The starting design was an 83-residue minibinder of two helices, set against a DUF4174 domain-containing protein from Vibrio.

Target sequence: MRILIWVLSMTTMSVLASSKSDASFLHLSEMKWQYRILLIQDRHDYQQTLTNASAEIADRHLVWFLVSPSQVVSNLAGSVPEPLQQDVRQRLSDKPVVLIGKDGGTKMREERLSLPSIFSTIDSMPMRQAEMNSKLL

Starting binder sequence: QLSKKQLILMMIQQIMQQPRSLNKARIAFRNFKLRHEAEKKKGKHSHDVVELVKRMEKMLEKMEKFMQEKLQALEEEDEKLKQ

Predicted starting complex, target first:
């Protein structure tokens, strides 16, 4: 039963994928299962810190958003669409640093950005460990 | 001999491909809805197409919930190993 649902699902997605879908995300929910998300209220100049760690960030499938009153900056290509900016602003809470897992769940809420802490948290996740295990195989 | 941890990671690896594909399909449906809405404004109507898209989105949501439940169970098993 469940295997038939999965086969039907894969067939349906193959047909839809041939309809030429580009990955311009309009909402945070569309990034689930592909990316981890780091939301940061820009109270310090964090952009250089993030850019300096671009390889480690990319290896973990991490997309960051720096949020200021005037703009939302990201490591996604191009400008951030307005609906996605609104999602990002709403998802930030009373803590200025929020890490969201691939399942869409909040994994970390902190006062200051610490990439070593973020990376350590990501690397402890079983999805991350499964990703690293498949690279070794 | 595979450890319990290794079995959990292999099962997560096997399952993870499905949620990613479902999310790509969700984006394709959103793009289709946007094109359909543009055609509707030009006086081209298909209410059956709107209902079809809604049913497919609900099916994708149910499939995602099922996969998320399986992944959550595996993550709970992994957490028990940390105890």
């Amino acid at each position: 039963m469940r295997i038939l649902i999965w086969v039907l699902s894969m067939t349906t997605m193959s047909v839809l994928a041939s309809s030429k879908s580009d990955a311009s995300f309009l909402h945070l929910s569309e990034m689930k299962w592909q990316y981890r998300i780091l939301l940061i209220q820009d109270r310090h100049d964090y952009q250089q810190t993030l850019t300096n760690a671009s390889a480690e960030i990319a290896d973990r499938h991490l997309v960051w958003f720096l949020v200021s009153p005037s703009q939302v900056v990201s490591n996604l290509a191009g400008s951030v669409p307005e609906p996605l900016q609104q999602d990002v602003r709403q998802r930030l809470s009373d803590k200025p640093v929020v890490l969201i897992g691939k399942d869409g769940g909040t994994k970390m809420r902190e006062e200051r950005l610490s990439l070593p802490s973020i990376f350590s948290t990501i690397d402890s996740m079983p999805m991350r460990q499964a990703e690293m295990n498949s690279k070794l195989l | 001999q595979l450890s319990k941890k290794q079995l959990i990671l292999m099962m997560i690896q096997q399952i993870m491909q499905q949620p990613r594909s479902l999310n790509k399909a969700r984006i394709a449906f959103r793009n289709f809805k946007l094109r359909h809405e543009a055609e509707k404004k030009k006086g081209k109507h298909s209410h059956d197409v709107v209902e079809l898209v809604k049913r497919m989105e609900k099916m994708l949501e149910k499939m995602e919930k099922f996969m998320q439940e399986k992944l959550q169970a595996l993550e709970e098993e992994d957490e028990k190993l940390k105890q």

Nothing here was made or measured: all structures and effects on binding were computed.

The binder's first helix laid L9, I12 and M16 along the target's P126–A130 helical stretch. Further on, binder N23 and R30 hydrogen-bonded to the target backbone, and I27 rested on target F25 and E30. The second helix reached target W6, K32, W33 and P126, with W33 touched by both helices. Each candidate edited the best binder so far, called the parent sequence.

## Candidate 1: I12M/A28Q

I12M/A28Q yielded a binder predicted to grip the target less firmly than the parent sequence. In the first helix, I12 had touched target P126, M127 and A130, whereas the more flexible methionine reached only P126. Q28 merely grazed target L16, where alanine had nestled. Either loss could have mattered.

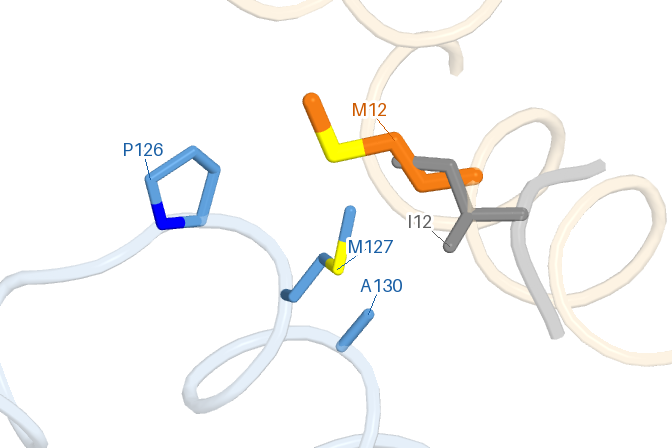
I12M near target P126, M127 and A130, with the old side chain gray, the new one orange and target residues blue. Each close-up shows one of several predicted models, with close polar atoms joined by dashes; only those that persist from model to model count as bonds in the text.

## Candidate 2: R20E

The R20E variant lost much of its predicted affinity. R20, in the first helix, had lain against target W33, and with glutamate no reliable pose emerged. A shorter, negatively charged side chain may be a poor partner for that aromatic ring.

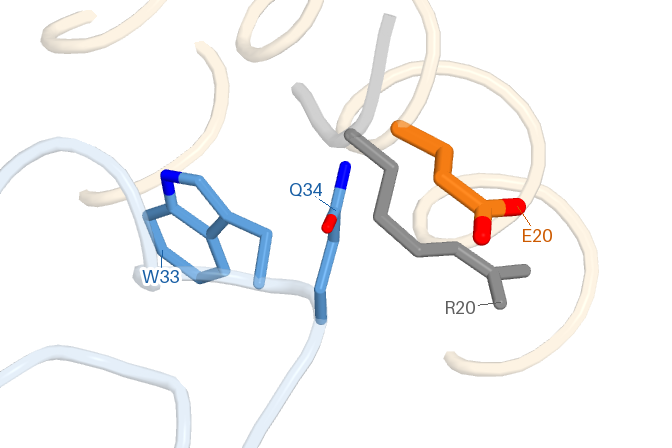
R20E beside target W33 and Q34.

## Candidate 3: E64A/E75V

With E64A/E75V, modelled binding suffered badly. On the second helix, E64 had formed a salt bridge with target K32 and a hydrogen bond to target W33, neither possible for alanine. E75 had touched target P126, close to the like-charged D103. Losing E64's bonds is a plausible cause, but the edits came together and left no dependable pose to inspect.

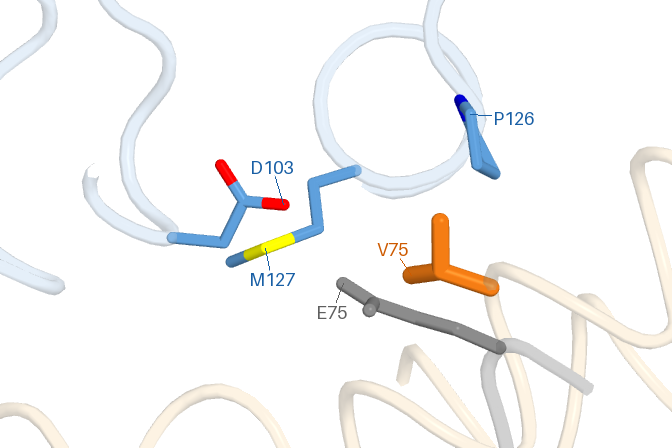
E75V near target D103, P126 and M127.

## Candidate 4: I27F/L71A

The binder bearing I27F/L71A fell far below the parent sequence in the predictions and found no convincing placement. I27 had fitted against target F25 and E30, and L71 against target W33. Phenylalanine may have crowded the first site, or alanine left a gap at the second.

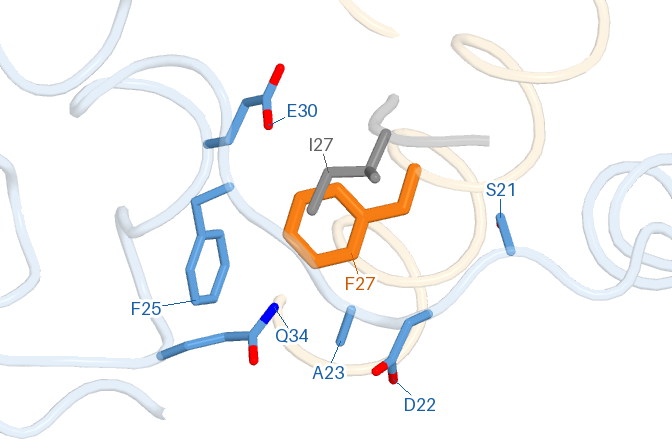
I27F among target S21, D22, A23, F25, E30 and Q34.

## Candidate 5: M67W

For M67W, the computed verdict was improved binding. M67, on the second helix, had touched target W6, yet the tryptophan made no consistent target contact. The binder shifted, and its R20 gained a hydrogen bond to the backbone of target W33, while binder M16, F29 and K82 lost contacts. The benefit may therefore have come from repositioning. M67W was carried forward.

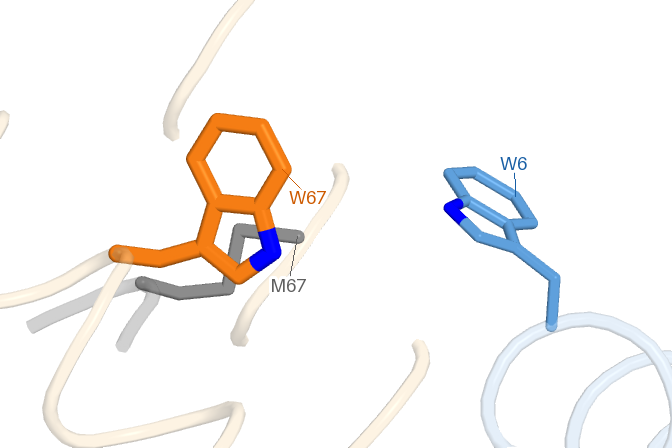
M67W beside target W6.

## Candidate 6: A28G

After A28G, the modelled interface was plausibly less stable. Neither residue held a steady target contact, but the pose moved: binder I12 left target P126 and binder N23 stopped leaning on target E30, though K82 regained a hydrogen bond. Glycine's flexibility may have loosened the first helix.

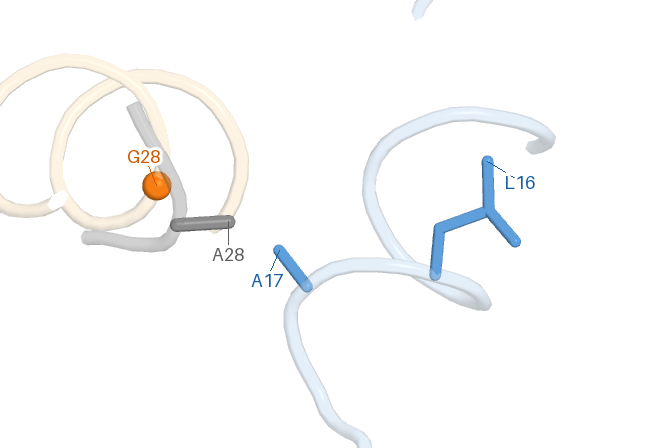
A28G near target L16 and A17.

## Candidate 7: N23H/R26K

N23H/R26K gave a binder expected to hold the target far less firmly, and its pose was unresolved. N23 had hydrogen-bonded to the backbone of target E30 and K32, while R26 only brushed target S29. That makes the bulkier histidine the likelier culprit, although it was not tried alone.

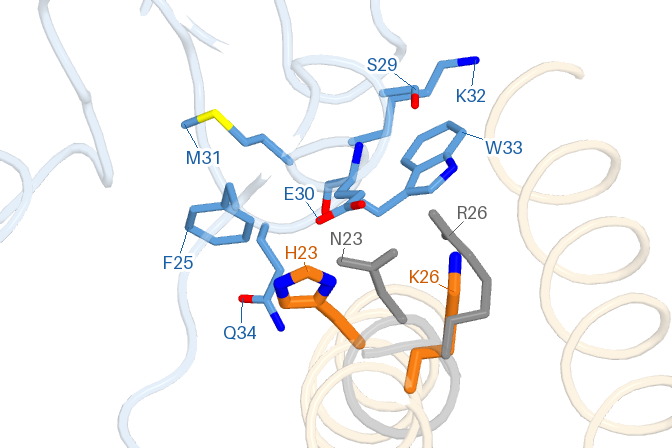
N23H/R26K near target F25, S29, E30, M31, K32, W33 and Q34.

## Candidate 8: R20L/A28Q

The R20L/A28Q variant gained predicted affinity. R20 had hydrogen-bonded to the backbone of target W33 but sat near the positive target K102. Leucine gave up both the bond and the like charge, and settled against target W33 and Q34. Together with R20E, this suggests that an uncharged, hydrophobic residue suits the site. Q28 had no lasting contact, though an indirect contribution remained possible. Both edits joined the parent sequence.

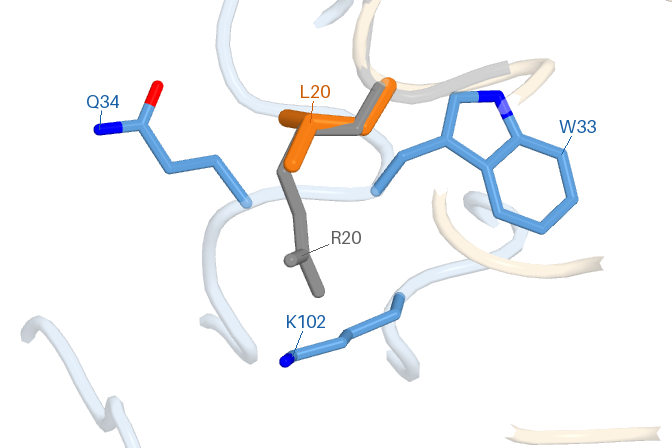
R20L near target W33, Q34 and K102.

## Candidate 9: M56T

With M56T, computed binding was essentially unaffected. The pose shifted, but neither side chain at this second-helix position consistently met the target, which probably explains the tolerance. The parent sequence kept M56.

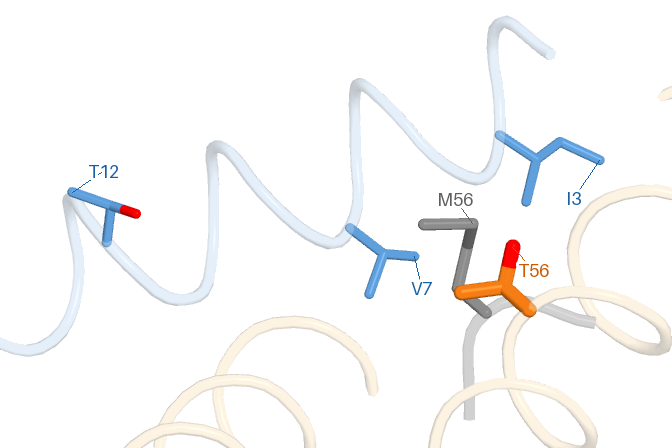
M56T with target I3, V7 and T12.

## Candidate 10: N23L/A25F

The binder bearing N23L/A25F was predicted to underperform the parent sequence by a wide margin. In a shifted pose, L23 touched target E30, K32 and W33 but lacked asparagine's hydrogen bonds. Position 25 stayed out of steady contact. Covering backbone polar groups with a nonpolar side chain is often costly and may explain this, though F25 in the binder could share the blame.

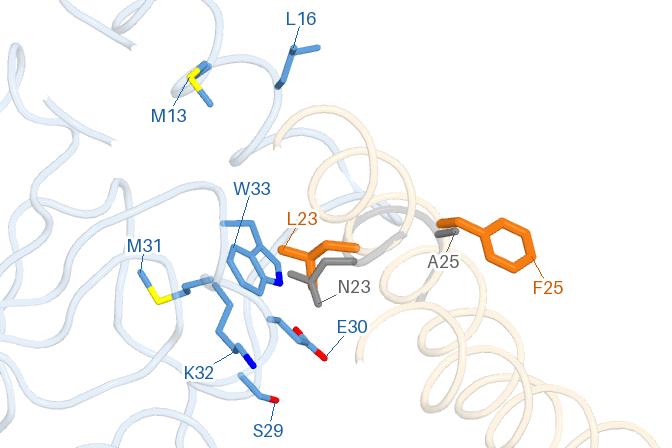
N23L/A25F near target M13, L16, S29, E30, M31, K32 and W33.

## Candidate 11: I27V

The predicted verdict on I27V was steady binding. Valine, one carbon smaller, still touched target E30 but no longer target F25, while binder N23 picked up contact with target W33. A little trimming seemed tolerable here, but I27 stayed.

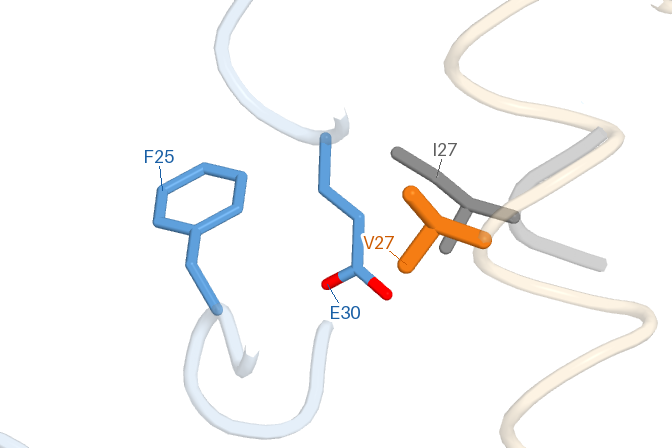
I27V beside target F25 and E30.

## Candidate 12: Q68A

After Q68A, the modelled interface was plausibly as stable as before. The pose moved, and alanine lay against target W33 as glutamine had, suggesting that the amide added little to this second-helix contact. The edit was not retained.

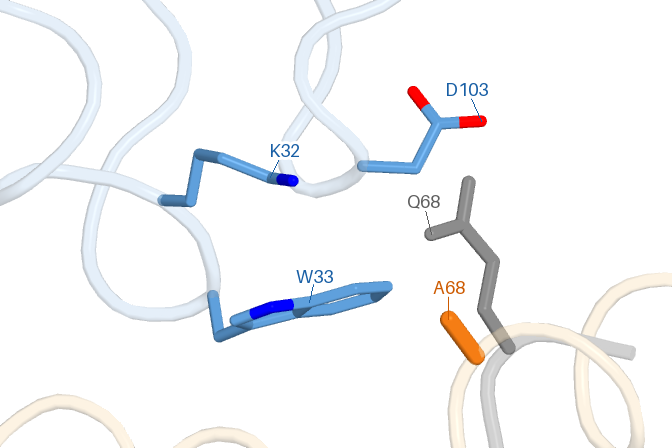
Q68A near target K32, W33 and D103.

## Candidate 13: F32L

F32L yielded a binder predicted to grip just about as firmly as the parent sequence. Neither hydrophobic side chain regularly reached the target from this spot on the first helix, so there was probably little to lose. Binder F32 remained.

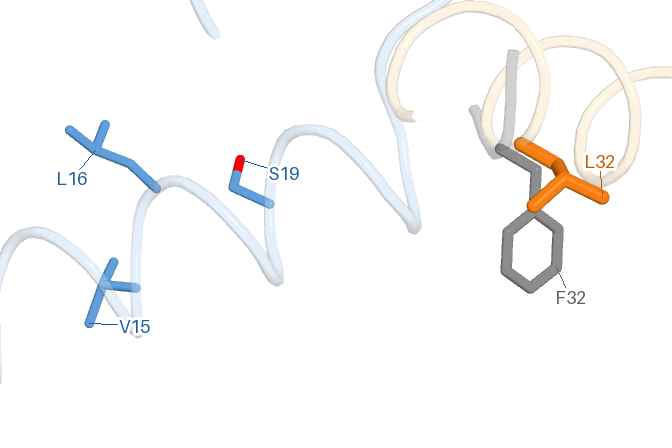
F32L with target V15, L16 and S19.

## Candidate 14: P19L/N23S

The P19L/N23S variant gained affinity in the predictions. L19 touched target W33 as proline had, and leucine is generally kinder to a helix. S23 kept the hydrogen bonds to the backbone of target E30 and K32, added one to Q34, and sat against W33 and Q34. As the binder shifted, its L20 let go of target W33. A small polar residue seemed to suit position 23, but the credit could not be divided. Both edits were kept.

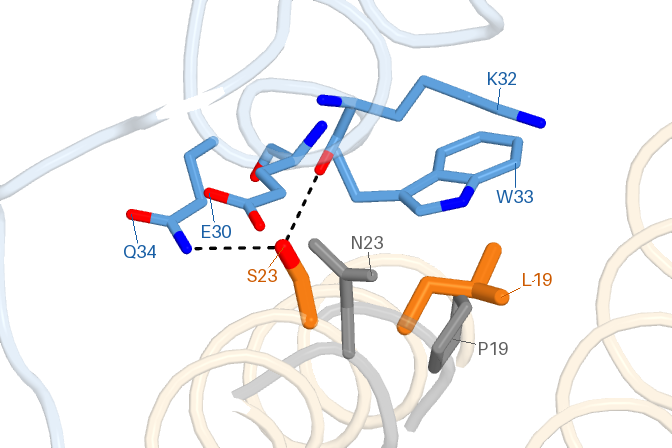
P19L/N23S near target E30, K32, W33 and Q34, with the old binder laid onto the new pose.

## Candidate 15: Q13A/Q17K

Under Q13A/Q17K, predicted binding hardly changed. Q13 had rested on target S134, which alanine only skimmed, and position 17 had no stable contact either way. These first-helix positions appeared peripheral, and neither edit was adopted.

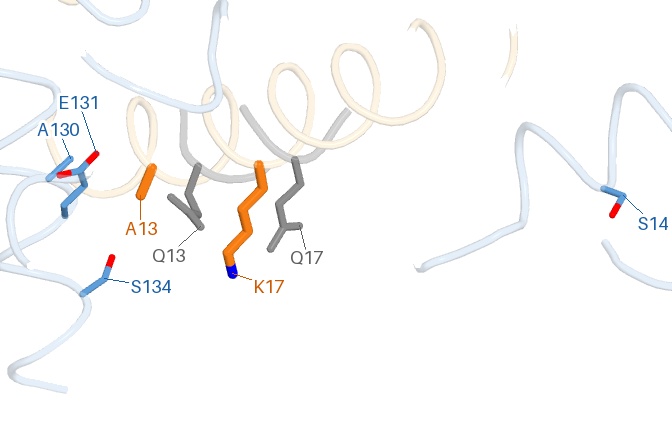
Q13A/Q17K near target S14, A130, E131 and S134.

## Candidate 16: L7I/Q68A

The binder bearing L7I/Q68A performed like the parent sequence in the modelling. Position 7 made no steady contact with either side chain, and A68 again touched target W33 in a shifted pose, consistent with candidate 12. The parent sequence stood.

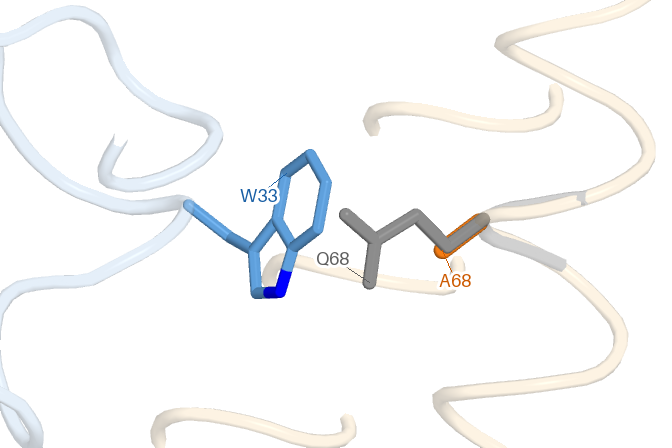
Q68A beside target W33, with the old binder laid onto the new pose.

## What the target wants

The best design was candidate 14, carrying P19L/R20L/N23S/A28Q/M67W. It was predicted to bind far better than the start, with a confidently modelled interface.

Final binder sequence: QLSKKQLILMMIQQIMQQLLSLSKARIQFRNFKLRHEAEKKKGKHSHDVVELVKRMEKMLEKMEKFWQEKLQALEEEDEKLKQ

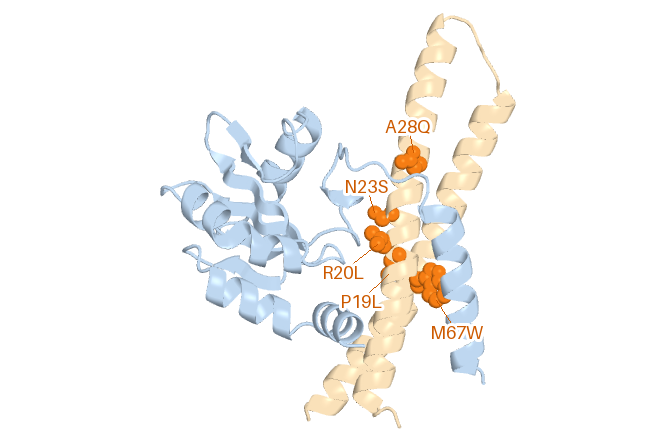
The final complex, with the target pale blue, the binder pale orange and side chains that differ from the start as orange spheres.

The predictions favored hydrophobic cover around target W33 and Q34, supplied by binder L19, L20 and L71, beside a small hydrogen-bonding residue at position 23 facing the backbone of target E30 and K32. They also favored tryptophan at 67, which in the final complex lay on target W6 and M10, and accepted isoleucine or valine at 27.

Other contacts were never tested singly. Binder L9, I12 and M16 lined the target helix around M127 and A130, while binder R30 and E64 formed salt bridges with target E30 and K32, respectively. Positions 7, 13, 17, 32, 56 and 68 tolerated the substitutions tried.

The predictions argued against glutamate at 20 and glycine at 28. With less certainty, since these edits came in pairs, they also discouraged histidine or leucine at 23, methionine at 12, an aromatic ring at 27, and cutting E64 or L71 back to alanine.